# Substitutions in a minibinder for a DUF5655 protein

The starting design is an 86-residue minibinder that lays its first strand along a strand of a bacterial DUF5655 domain-containing protein and rests its second helix alongside. All structures here are computed models, and the binding outcomes are predicted from them, not measured.

Target: MLLSLLSQYLEEVEAIINKLREVYVESYEEEVLAPDRINLQIRIRFLTGYLLELNEAVVVESAQLKYLSYRYHFQDKQNHLIFRYDNAPHFPNLDSFPHHKHLKNKVIATHKPSIDEVVQEVDRFITN

Starting design: MRLRRIQSRDGFSISAEIPAADSDLPVRATLVGPNDLPWRDAYAALREAMREAGFPDPDTDTSERGAATATLLLRAKSVLARRLNR

Structure prediction before any mutation:
Amino acid sequence: MLLSLLSQYLEEVEAIINKLREVYVESYEEEVLAPDRINLQIRIRFLTGYLLELNEAVVVESAQLKYLSYRYHFQDKQNHLIFRYDNAPHFPNLDSFPHHKHLKNKVIATHKPSIDEVVQEVDRFITN
Amino acid sequence: MRLRRIQSRDGFSISAEIPAADSDLPVRATLVGPNDLPWRDAYAALREAMREAGFPDPDTDTSERGAATATLLLRAKSVLARRLNR
């Protein structure tokens, strides 16, 4: 019943997460709203205590994936924000609206990263 | 419909839920087991828990809830067969 493009999407996300080392997937949640529409939420804990949360709302339109919303949240073991990417429409003055990146003390313009790009950024942060 | 898997070093849980026909609370079934439980055994146990919790039988119930249950079983099989933590 689920469209093959969404099944392929789910396999690709799993492959990206499996690139991470010394991590533990604390939770994996998928919500199937329709054959062409999924919400995905994943919580990944690093052995060092960092936490990465990945959230996406995805629909298939015209044989392509469309990302209705996303939130990629990375925090330290004390639950303090390191960075977050999302497209919640709270910052209309940014050139990248609705896309933005939160840092500890500011919000900056950014394009939407892929999950793979977020994972690479996390790896660089943890291993620098 | 919703499928949720939680995993710790001591074991895992997997939960399936669909809307109830006559309540604001969903119908939910949860399987808890050790991390080394073979996925086919976990799937069989979850399917039984879903039956016991009152999920419609997807082989005989042609309603939207029956179709949702069939979809959940397919997704649960896929999630259980693909171990995210090794």

Binder M1, L3, R5 and Q7 pair backbone to backbone with target V32, E30, Y28 and E26. Binder R2, R75 and R82 form salt bridges with target glutamates, while binder V79 and L84 lean on target Y28.

## Trial 1: R4I+L84M

Binder R4 lies against target E29, and binder L84 against target E14, V25 and Y28. With R4I+L84M, is binding tightened or loosened?

Result: Greatly loosened, by prediction. The variant cannot be placed reliably. Losing a positive charge beside target E29 may matter, but the two effects cannot be separated.

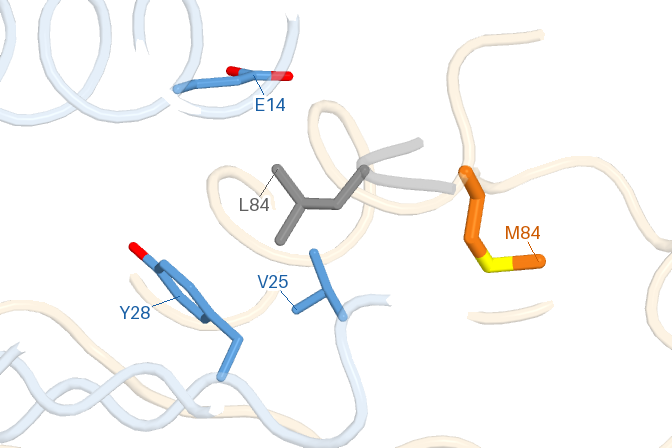
L84M on the earlier pose, with the old side chain gray, the new one orange, and target E14, V25 and Y28 blue. Each close-up shows one of several predicted models, with close polar atoms joined by dashes; the description keeps to bonds found in a majority of the models.

## Trial 2: R9Y

Binder R9, in a loop, hydrogen-bonds through its backbone to target Y24. What is the net effect of R9Y?

Result: A large net loss in predicted binding. No dependable pose emerges, so the cause is unclear, though an aromatic ring may suit this loop poorly.

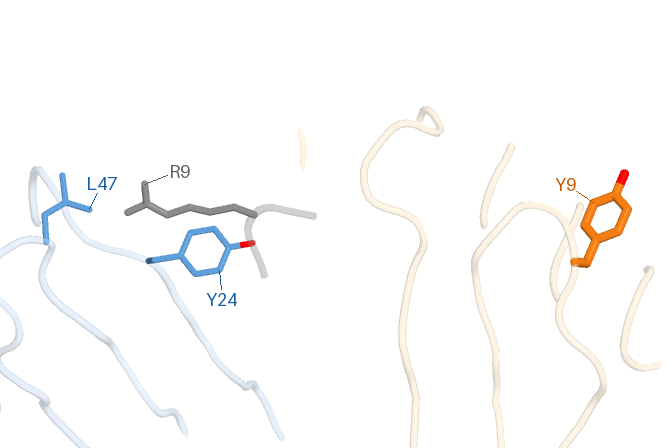
R9Y on the earlier pose, with target Y24 and L47.

## Trial 3: R5F

Binder R5 pairs with the backbone of target Y28. Were the binder to carry R5F, how would it fare?

Result: It is predicted to do far better than the start, and R5F is carried forward. The backbone bond stays, but the pose shifts. Binder R83 takes over from R82 in the salt bridge to target E14 and touches target V25. Binder L84 stops packing against target V25, and binder N85 against target Y24. Phenylalanine may help indirectly, by reseating the helix.

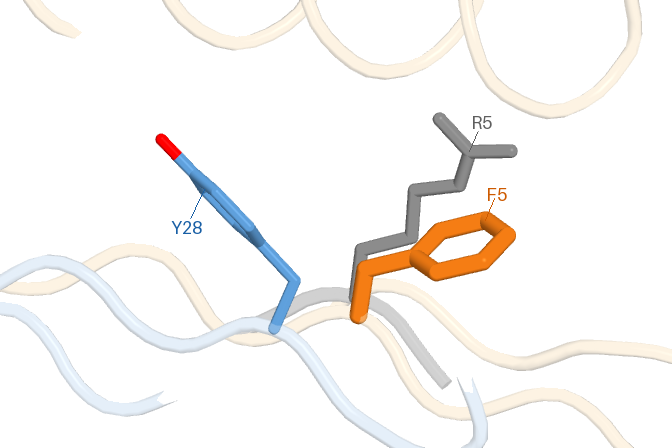
R5F with target Y28.

## Trial 4: L3V+I6V

Binder L3 pairs with and rests against target E30, while binder I6 grazes target E26 and S27. Would L3V+I6V tighten or loosen the grip?

Result: Neither, the models suggest, and the pair is set aside. Binder V3 keeps only the backbone bond, V6 remains peripheral, and R75 loses touch with target L10. Leucine's extra reach seems dispensable.

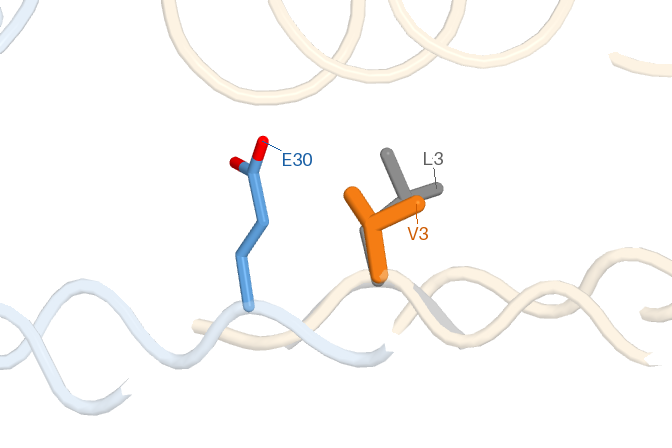
L3V with target E30.

## Trial 5: R83A

Binder R83, on the second helix, forms a salt bridge with target E14 and touches target V25. What is the binding outcome of R83A?

Result: A predicted reduction. Alanine makes no lasting contact. Binder R75 and S78 pick up target E14, and binder R82 meets target N18, but these apparently cannot replace a side chain that reaches the surface.

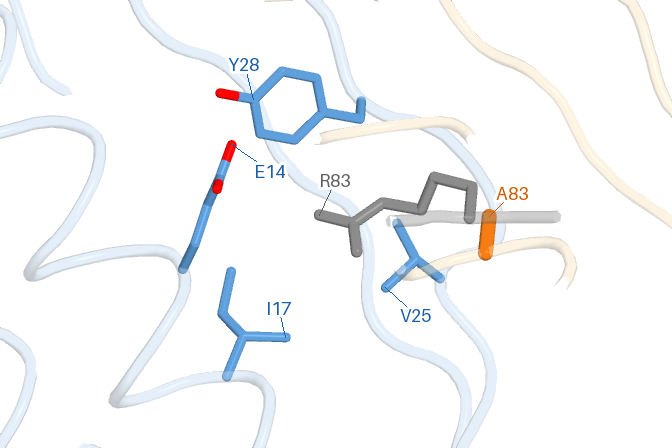
R83A with target E14, I17, V25 and Y28.

## Trial 6: L3D

Binder L3 sits in the paired strand, against target E30. With L3D, is binding tightened or loosened?

Result: Sharply loosened, by the look of the models, which find no reliable placement. Aspartate probably repels target E30, and it is also a poor strand former.

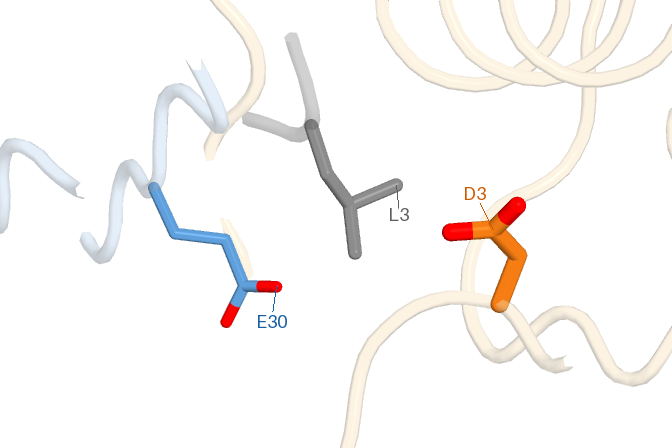
L3D on the earlier pose, with target E30.

## Trial 7: M1V

Binder M1 begins the strand, pairing with and packing against target V32. What is the net effect of M1V?

Result: A large net loss in predicted binding. Valine keeps both contacts, although binder L3 no longer rests on target E30. These small changes do not explain so steep a drop.

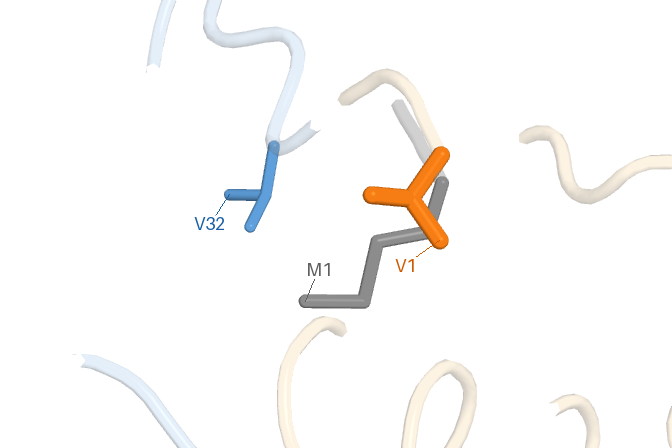
M1V with target V32.

## Trial 8: E52A

Binder E52, on the first helix, has no lasting target contact. Were the binder to carry E52A, how would it fare?

Result: On par with the best design so far, by prediction, and it is not kept. Alanine likewise stays off the interface, which probably explains the tie, although binder R83 gains a hydrogen bond to target N18.

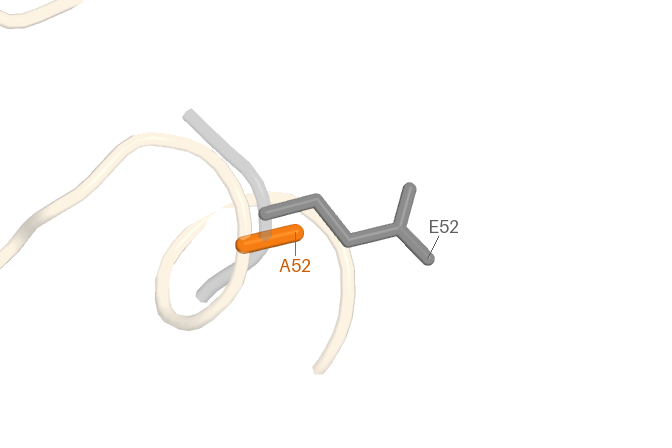
E52A, with no target residue near enough to draw.

## Trial 9: L3I

Binder L3 both pairs with and leans on target E30. Would L3I tighten or loosen the grip?

Result: Neither is expected, so leucine stays. Isoleucine retains just the backbone bond. An uncharged side chain comfortable in a strand may be all this position needs.

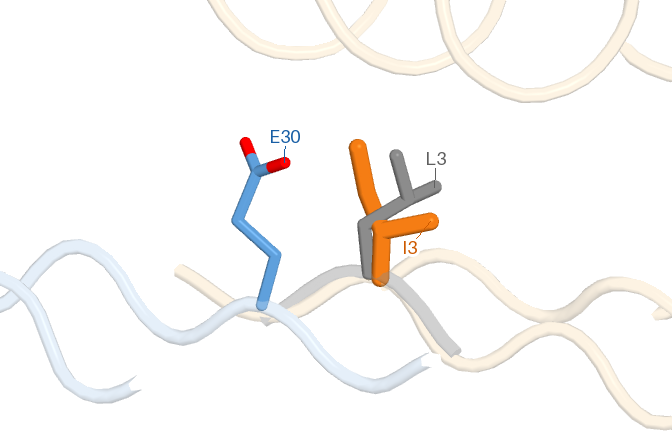
L3I with target E30.

## Trial 10: M1Q+R82M

Binder M1 lies on target V32, and binder R82, in the second helix, on target E14. What is the binding outcome of M1Q+R82M?

Result: A predicted reduction. Binder Q1 keeps methionine's contacts, and M82 touches target E14 and N18. Binder R83 trades its salt bridge with target E14 for a hydrogen bond to target N18, while binder R75 and S78 engage that glutamate. Either substitution could be responsible.

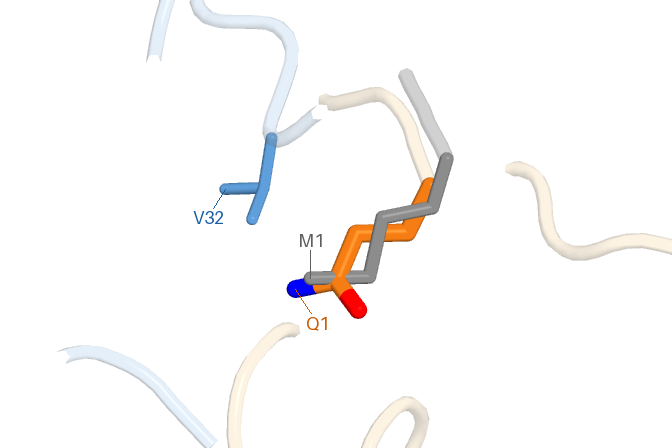
M1Q with target V32.

## Trial 11: I6E+R9P

Binder I6 brushes target E26 and S27, and binder R9 now has no lasting contact. With I6E+R9P, is binding tightened or loosened?

Result: Tightened, by prediction, and both are carried forward. Binder E6 brushes the same residues, and P9 just reaches target Y24. The contacts explain little. Proline may stiffen the loop, but neither substitution can be credited alone.

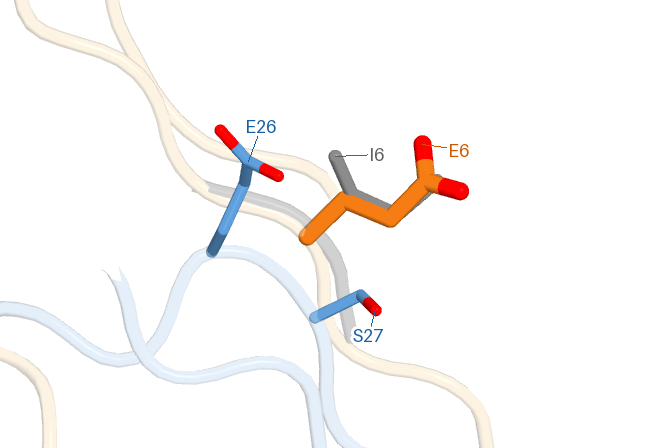
I6E with target E26 and S27.

## Trial 12: R4E

Binder R4 rests on target E29 and now forms a salt bridge with it. What is the net effect of R4E?

Result: A large net loss in predicted binding. Binder E4 still lies against target E29, so repulsion probably replaces attraction. A new contact between binder E6 and target S27 does not compensate.

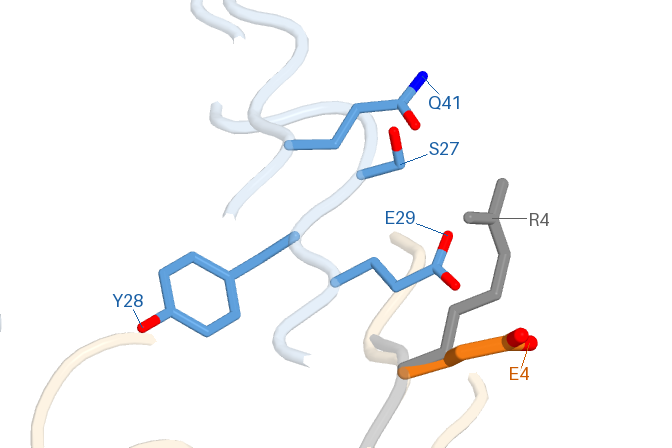
R4E with target S27, Y28, E29 and Q41.

## Trial 13: R83F

Binder R83 pairs its charge with target E14 and touches target V25. Were the binder to carry R83F, how would it fare?

Result: It is predicted to beat the best design so far, and R83F is carried forward. The ring settles among target E14, I17, V25 and Y28, while binder R75 forms a salt bridge to that glutamate. Binder F5 and E6 gain contact with target V25 and S27, respectively. Covering this largely nonpolar patch probably outweighs losing arginine's charge.

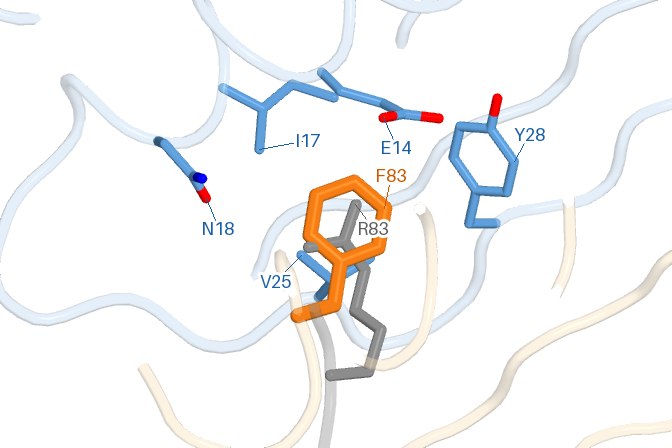
R83F with target E14, I17, N18, V25 and Y28.

## Trial 14: M1W

Binder M1 meets target V32 through backbone pairing and packing. Would M1W tighten or loosen the grip?

Result: Loosen it, the models predict. Tryptophan keeps those contacts and adds target E30, so lost contact is not the explanation. Methionine's slim, flexible side chain may simply fit better.

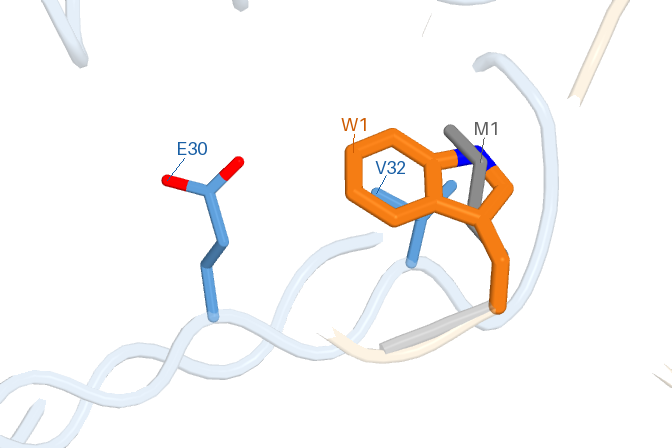
M1W with target E30 and V32.

## Trial 15: F83V

Binder F83 covers target E14, I17, V25 and Y28. What is the binding outcome of F83V?

Result: No meaningful predicted shift, so phenylalanine stays. Valine touches only target V25. Binder Q7, R82 and R86 gain contacts with target Y24, N18 and I17, respectively, while binder R75 loses its hydrogen bond to target Y28 and binder R82 leaves target A15. A smaller nonpolar group seems sufficient when its neighbors adjust.

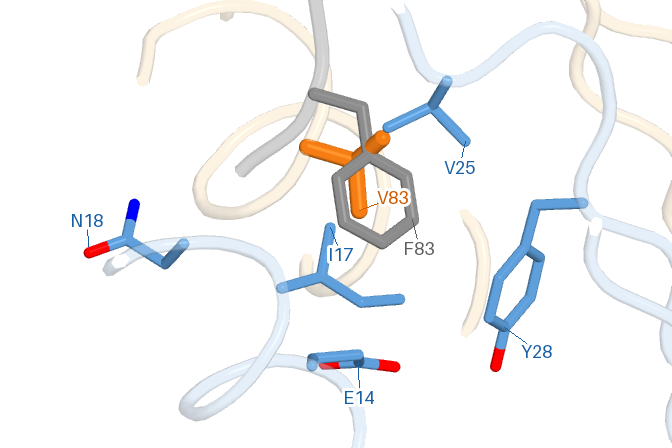
F83V with target E14, I17, N18, V25 and Y28.

## Trial 16: R86Q

Binder R86, at the chain's tail, hydrogen-bonds to target N18 and the backbones of target N18, L20 and V23. With R86Q, is binding tightened or loosened?

Result: Seemingly neither, as modelled, and arginine stays. Glutamine keeps only the bond to target L20. The others may add little because a chain end is mobile and water competes for them.

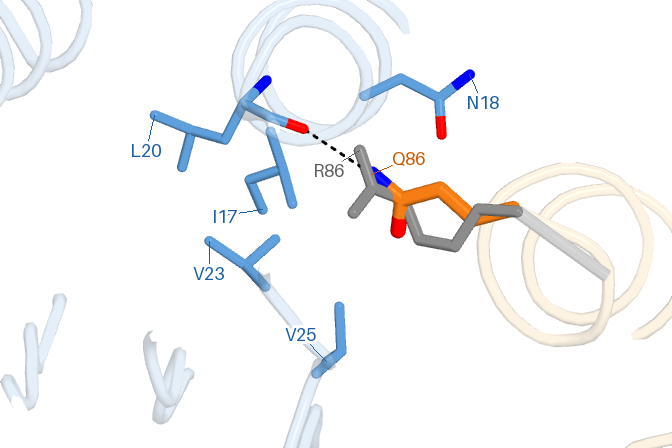
R86Q with target I17, N18, L20, V23 and V25.

## Trial 17: R82Q

Binder R82 rests on target helix residues E14 and A15. What is the net effect of R82Q?

Result: No net effect is predicted, and it is not kept. Glutamine still touches target E14 and hydrogen-bonds to target N18, suggesting that charge is unnecessary here.

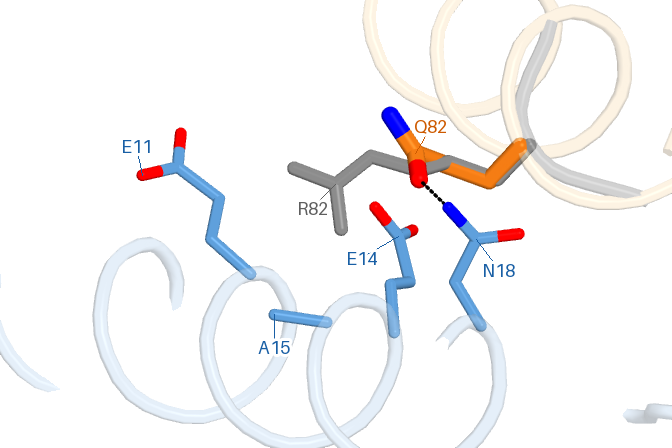
R82Q with target E11, E14, A15 and N18.

## Trial 18: R2L

Binder R2 lies on target E29 and forms salt bridges with target E29 and E31. Were the binder to carry R2L, how would it fare?

Result: It is predicted to roughly match the best design so far, which stands. Leucine lies against both glutamates, perhaps offsetting the lost salt bridges. Elsewhere, binder R86 comes near the like-charged target R21.

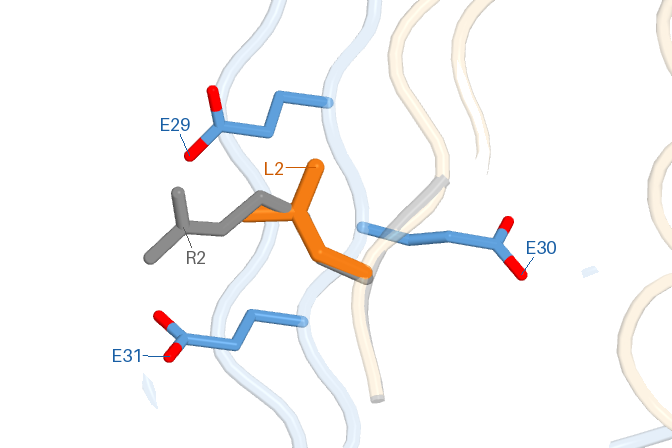
R2L with target E29, E30 and E31.

## The overall best design

The best design carries R5F+I6E+R9P+R83F. Its interface is modelled with confidence, and it is predicted to bind far better than the start.

Final design: MRLRFEQSPDGFSISAEIPAADSDLPVRATLVGPNDLPWRDAYAALREAMREAGFPDPDTDTSERGAATATLLLRAKSVLARFLNR

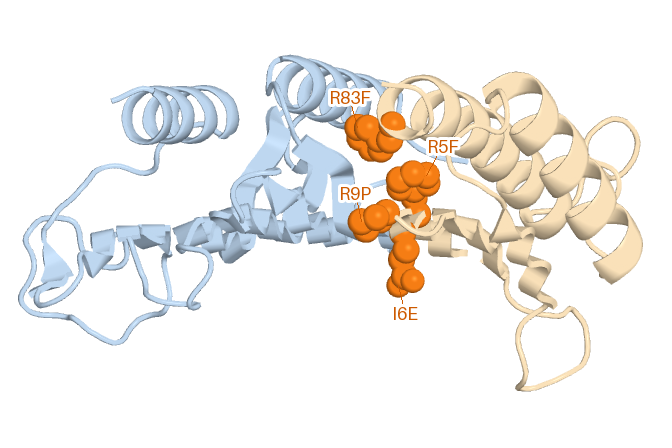
The final complex, with the target pale blue, the binder pale orange and the side chains that differ from the start as orange spheres.

## What does this target want from a binder?

The predictions favor a binder strand paired along target E26 to V32. On that strand they prefer methionine at 1, an aliphatic residue at 3, arginine at 4 facing target E29, and phenylalanine at 5, with glutamate at 6 and a loop proline at 9 supported only as a pair. On the binder's helix, they favor phenylalanine or valine at 83, reaching target V25. Binder positions 2, 52, 82 and 86 tolerate the replacements tried.

The predictions disfavor acidic residues at binder positions 3 and 4, valine or tryptophan at 1, tyrosine at 9, and alanine at 83.